Q: The target is bacterial DNA-3-methyladenine glycosylase II, possibly a single domain of it: MIFKLKFSRKEEYLRQRDKKLKKIIDANGHIPFKPNRKNQFDSLVWIVTSQFISTKAADSIFENIRKKFNCEFLDEKYFKNLNIDDIKKLGLNTNKAKTIKEISELFISESFEDLANLNDDDLRDTLLKIFGIGPWSLNMFEIFCVGKLDIFTSKDAGLRLAMKRSGMINLDSNWDTYDDYAAKWSPFRTIASIHLWKFVDG

The starting minibinder, 71 residues long, is: DDDDLDEDDFLDKVEGMTPDEARRKAERYERKARRAGNMDDFLTNFVMAFLYYAKAEGLSNADLRRDFFAD

Computed backbone of the complex, before any changes:
Amino acid sequence: MIFKLKFSRKEEYLRQRDKKLKKIIDANGHIPFKPNRKNQFDSLVWIVTSQFISTKAADSIFENIRKKFNCEFLDEKYFKNLNIDDIKKLGLNTNKAKTIKEISELFISESFEDLANLNDDDLRDTLLKIFGIGPWSLNMFEIFCVGKLDIFTSKDAGLRLAMKRSGMINLDSNWDTYDDYAAKWSPFRTIASIHLWKFVDG
Amino acid sequence: DDDDLDEDDFLDKVEGMTPDEARRKAERYERKARRAGNMDDFLTNFVMAFLYYAKAEGLSNADLRRDFFAD
Repeated sequence: MIFKLKFSRKEEYLRQRDKKLKKIIDANGHIPFKPNRKNQFDSLVWIVTSQFISTKAADSIFENIRKKFNCEFLDEKYFKNLNIDDIKKLGLNTNKAKTIKEISELFISESFEDLANLNDDDLRDTLLKIFGIGPWSLNMFEIFCVGKLDIFTSKDAGLRLAMKRSGMINLDSNWDTYDDYAAKWSPFRTIASIHLWKFVDG
Repeated sequence: DDDDLDEDDFLDKVEGMTPDEARRKAERYERKARRAGNMDDFLTNFVMAFLYYAKAEGLSNADLRRDFFAD
């Protein structure tokens, strides 16, 4: 009789490395990891929209933006003739609107041919120079667009919440403690992070 | 889909296997994982090593099936 594993090999590795993470993975079930390298502008708009709000709120705003442009994926040309106030009317605050406007101009003028194929240093230098793009947004792009497998950031409140709720971290710990704990998940910290996000989002 | 285990029936292979036999198999796969030249070979051998260690620790075929395998 032939049997298939119920989790990916990366998920099974994590299940064996951390018993607390195992409980989370077992409760979530298998989560496919399918980064989207083709729609990089669309991905960046979603990431900026997601800053400092819940995933549910971000998805609602983002889908309304796509509906307004009647598109499956946002294209930088849709923003060519929009000023900051126009972009704010899509449901975005001033800083997010400034960030998205700058990103659209960079795609239009410089032709970001393939951000996802830049080496690590060039990607970091390119993205971190953009107004309103910090390390968290870079890490989200690395996970969901590039598909890097070993990303964890203690700057993410959802990951910190998941680790507190699961008993991995004591409540009064500094952020370095989260990064130190997550090191045991290497080289698949991205897969662990995805399961932690599922655990707290539900 | 590189997430699948090979097509061999692990549960039939370990039926009746002693803890010592399972541990020796696990150690062989662990050595293969340490020597692997790419991530896919590492993961495949690591998972096989762990399955045999679980057998060596006394998990029944029902426990192994429940914990590790889909239908």

Where do they meet?

A: Mostly along the target's N-terminal loop and the helix that follows. The binder's third helix lies against target R9, E12, Y13, Q16 and nearby F188, while its C-terminal end pairs backbones with target K4 and K6. All structures and binding changes here are computed, with no measurement to confirm them.

Q: What happens with D3→H in the binder's opening loop?

A: D3 rests against target S8. Computed binding stays about level, so the starting design remains the incumbent, the best so far. The variant cannot be placed reliably, leaving histidine's contacts unknown.

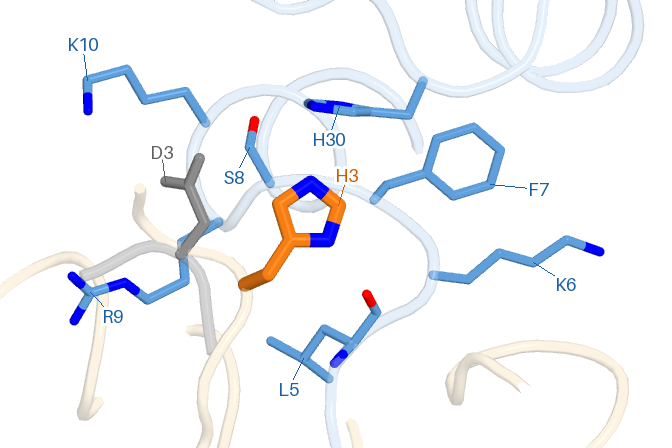
D3→H near target S8 and R9, with the old side chain gray, the new one orange and target residues blue. Here and below, any dashes link polar atoms that lie close in one sampled model; only those that persist from model to model count as bonds in the text.

Q: And D6→T, in the same loop?

A: D6 only grazes target F3. Computed binding goes up, and this variant becomes the incumbent. Threonine brushes target I2 and F3, and binder V47 gains target M1, while several contacts disappear, including binder D2's hydrogen bond to target R9. These shifts do not clearly explain the gain.

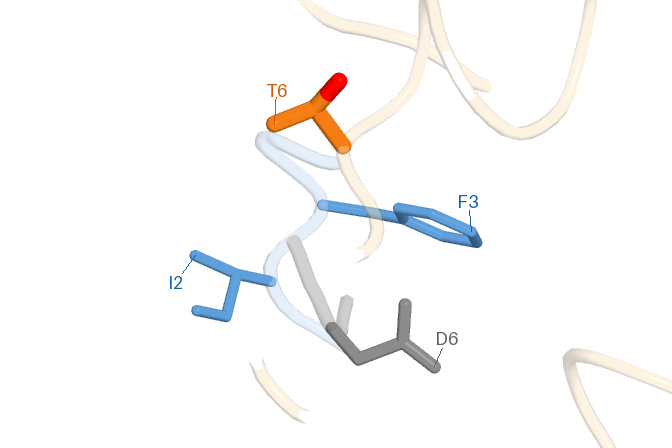
D6→T beside target I2 and F3, with the old binder laid onto the new pose.

Q: With T6 carried forward, what does V47→A do?

A: V47, in the third helix, contacts target M1, L5 and R9. With alanine, computed binding goes down. The lone methyl group hardly reaches target M1 and L5, suggesting that valine's branches fill useful space.

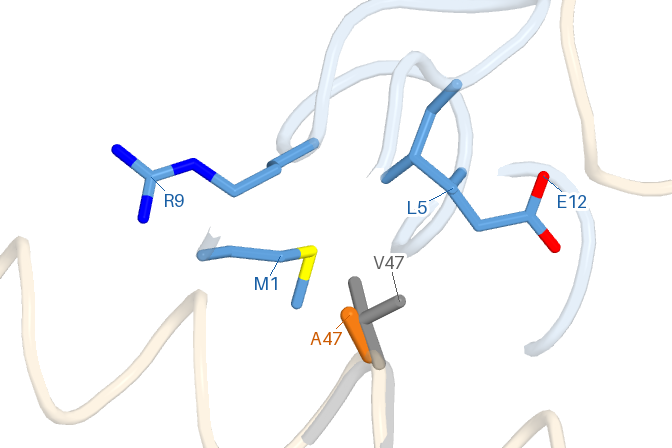
V47→A among target M1, L5, R9 and E12.

Q: How about F10→M in the first helix?

A: F10 leans on target F3. The replacement sends computed binding down. No trustworthy pose emerges, but a flexible methionine may match the target's ring less well than another flat ring does.

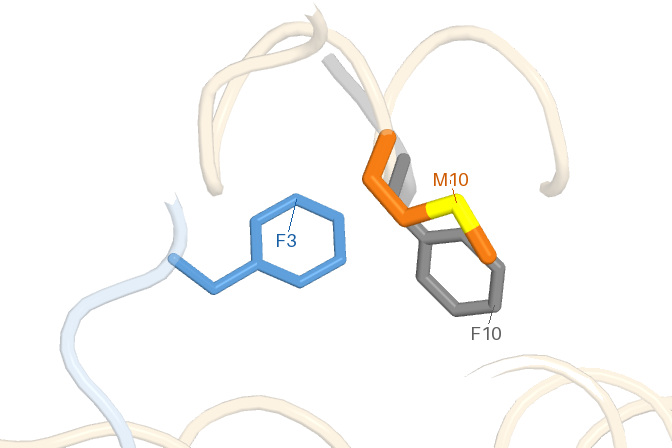
F10→M next to target F3.

Q: What of F69→Q, near the binder's C-terminus?

A: This loop residue sits against target F3 and L5. Computed binding goes down sharply. Glutamine's contacts are uncertain, though a polar amide is probably a poor partner for those two hydrophobic side chains.

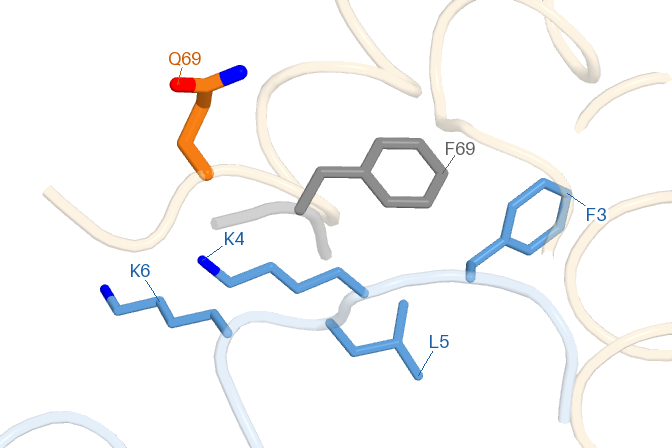
F69→Q alongside target F3, K4, L5 and K6.

Q: Back in the third helix, how does M39→R fare?

A: M39 touches target F188. Here computed binding goes down, although arginine keeps that contact and adds target L149. Binder L5 also loses target F3. Placing a charge against hydrophobic residues may cost more than the extra reach returns.

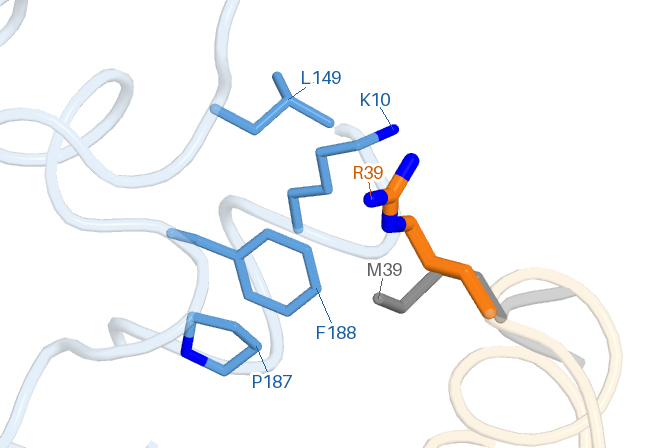
M39→R near target K10, L149, P187 and F188.

Q: And L43→Y, one turn along?

A: L43 nestles among target R9, K10 and F188. Computed binding goes far down, and the complex has no dependable arrangement. A plausible reading is that tyrosine's long, rigid, polar-tipped side chain does not fit the space leucine occupies.

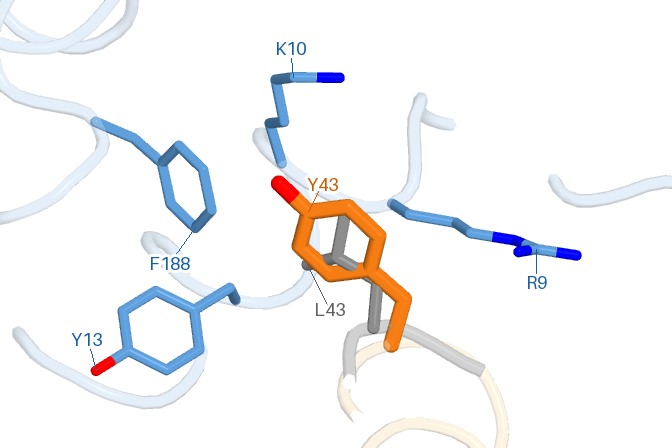
L43→Y among target R9, K10, Y13 and F188.

Q: What does F69→Y do?

A: The incumbent's F69 still meets target F3 and L5. Computed binding goes down, though less than with glutamine. The pose is again uncertain, but the comparison suggests that the ring helps and that even an added hydroxyl is unwelcome.

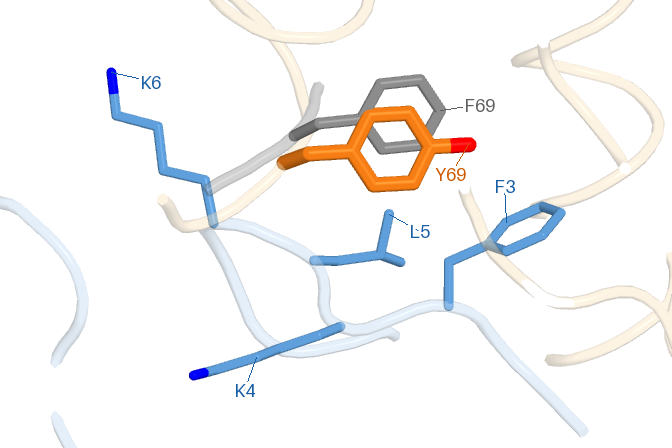
F69→Y alongside target F3, K4, L5 and K6.

Q: Suppose T44→I and A70→K come together?

A: T44, in the third helix, hydrogen-bonds to target R9, and A70, in the tail, pairs backbones with target K4. Computed binding is essentially unchanged, so neither is kept. I44 makes nonpolar contact with target R9, while K70 preserves the pairing and adds target L5. Binder D40 loses its bonds to target R9, so gains and losses may cancel.

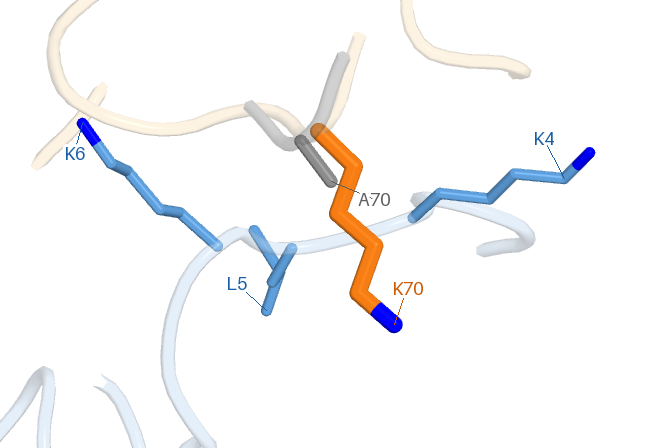
A70→K beside target K4, L5 and K6.

Q: What about T6→D with D40→E?

A: T6 lightly touches target I2 and F3, while D40, in the third helix, holds target R9 through a salt bridge and a backbone hydrogen bond. This pair takes computed binding down. The binder shifts, E40 finds no stable partner, and binder F10 leaves target F3, though D6 keeps the light contacts. Undoing the earlier threonine gain could account for this, as could glutamate's extra length.

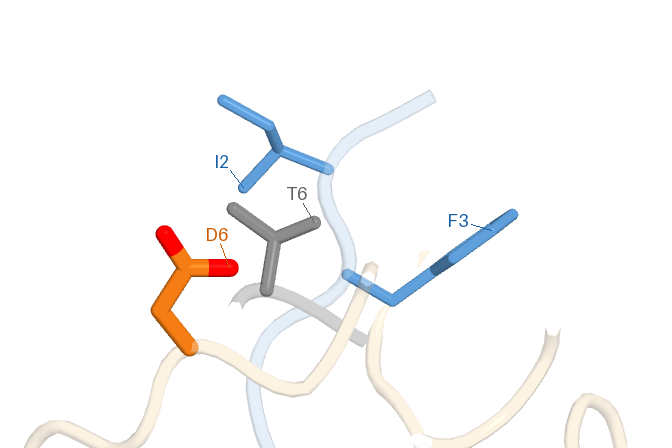
T6→D beside target I2 and F3, with the old binder laid onto the new pose.

Q: And F10→D with T44→S?

A: F10 contacts target F3, and T44 hydrogen-bonds to target R9. Computed binding goes down steeply, with no reliable structure to inspect. Given the methionine result, trading the ring for a charge is a likely contributor, but serine's share cannot be separated.

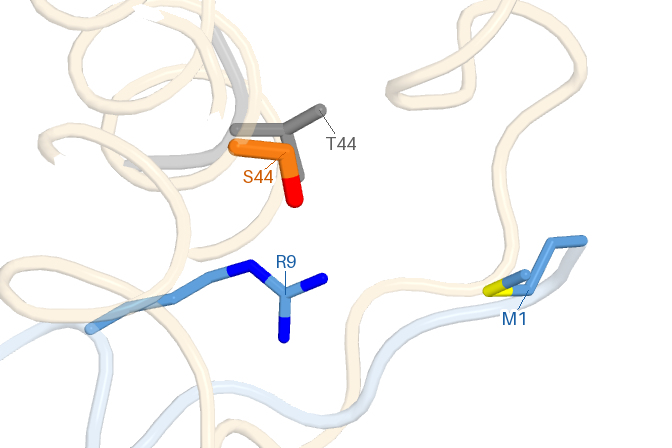
T44→S near target M1 and R9.

Q: How does T44→D do by itself?

A: It replaces that same hydrogen-bond partner of target R9. Computed binding goes up, making this the incumbent, with both T6 and D44. Aspartate forms a salt bridge with target R9 and touches target M1, while binder F42 gains target F188 and binder F50 gains target Y13. A negative charge probably complements the arginine better than a neutral hydroxyl does.

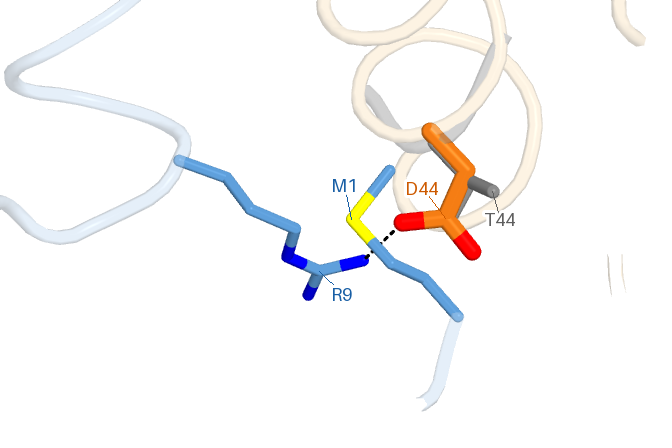
T44→D near target M1 and R9.

Q: From there, what follows from E7→D plus D44→F?

A: E7, in the first helix, lies against target F3 and K4 and hydrogen-bonds to the latter's backbone. D44 engages target M1 and R9. Computed binding goes down for this variant. The shorter D7 keeps only the hydrogen bond, and F44 retains target M1 but cannot form the salt bridge. Either loss may outweigh the new backbone bonds from the binder's opening loop to target M1 and I2.

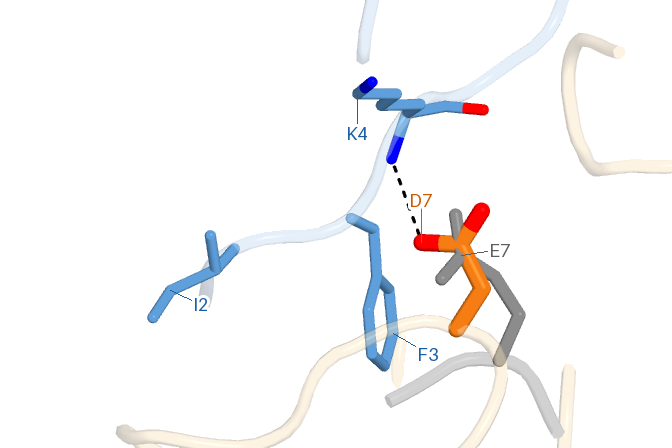
E7→D beside target I2, F3 and K4.

Q: What about D67→T in the fourth helix?

A: D67 just skims target K6 and R15. Computed binding hardly moves, and the incumbent stays. Threonine is equally peripheral, which may be why. The binder's opening loop gains backbone bonds to target M1 and I2 here too, without evident benefit.

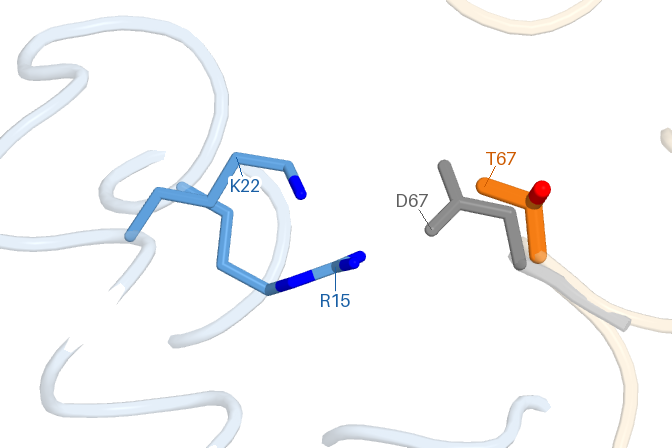
D67→T near target R15 and K22.

Q: How do T6→W and F42→G fare together?

A: T6 sits at the fringe of target I2 and F3, and F42, in the third helix, contacts target Y13 and F188. Together they bring computed binding down. In a shifted pose, W6 pairs backbones with target L5 and lies against it and target R9, while G42 has no lasting contact and binder E7 and F10 lose target F3. The missing ring, glycine's tendency to loosen helices, or tryptophan's bulk could each be responsible.

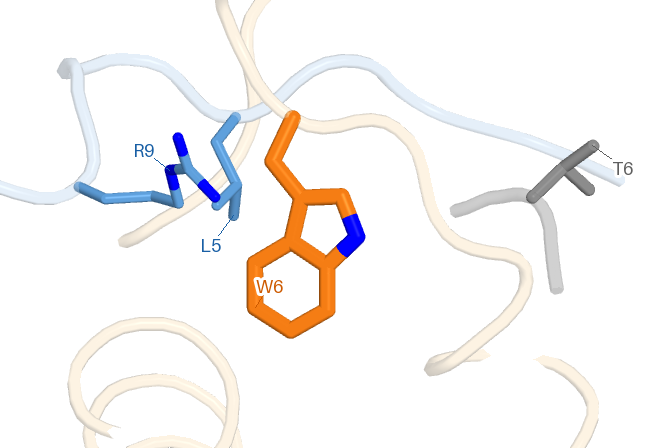
T6→W by target L5 and R9, with the old binder laid onto the new pose.

Q: And D3→L with F50→A?

A: D3 now scarcely reaches target M1 and I2, while F50, in the third helix, rests on target Y13 and Q16. Computed binding goes up by a wide margin, and the variant becomes the incumbent. L3 settles against target M1, and A50 keeps target Q16. Binder F46 gains target Q16, and binder V47 gains target E12. Leucine may give the methionine a hydrophobic partner, and alanine may let the helix seat more closely, but neither replacement is tested alone.

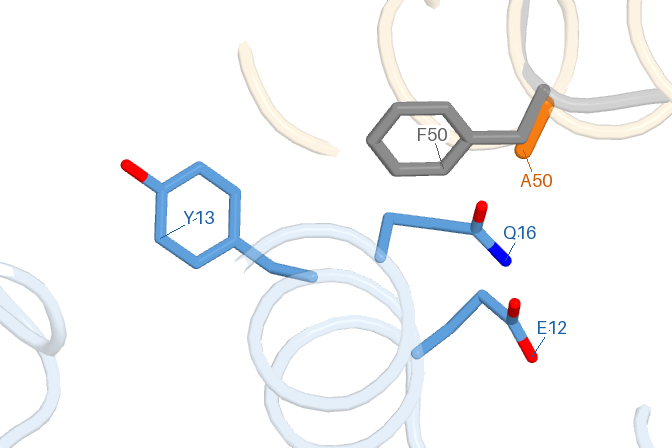
F50→A facing target E12, Y13 and Q16.

Q: Which design is best overall?

A: The one carrying D3→L, D6→T, T44→D and F50→A. Its computed binding is far above the start's, and its interface is predicted with confidence. Its sequence is: DDLDLTEDDFLDKVEGMTPDEARRKAERYERKARRAGNMDDFLDNFVMAALYYAKAEGLSNADLRRDFFAD

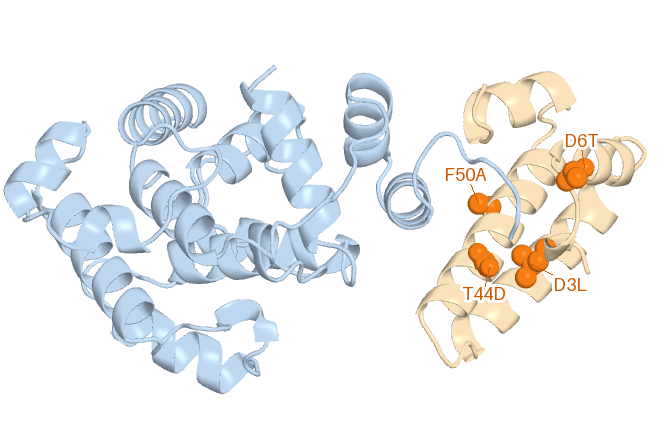
The whole final complex, with the target pale blue, the binder pale orange and side chains that differ from the start as orange spheres.

Q: So what does this target want from a binder?

A: The predictions favor hydrophobic cover for target M1, F3 and L5, with phenylalanine at binder positions 10 and 69 and valine rather than alanine at 47. Backbone hydrogen bonds from binder F68 and A70 to target K6 and K4 run alongside that patch.

Around target R9 and F188, they favor leucine at binder position 43, methionine over arginine at 39, and aspartate at 44, which joins binder D40 in pairing with the arginine. Threonine is preferred to aspartate at binder position 6. Support for binder L3 and A50, and for keeping E7, D40 and F42, comes only from paired replacements.

The predictions argue most strongly against glutamine at binder position 69 and tyrosine at 43, and more broadly against putting polar or charged groups into the hydrophobic contacts that carry this interface.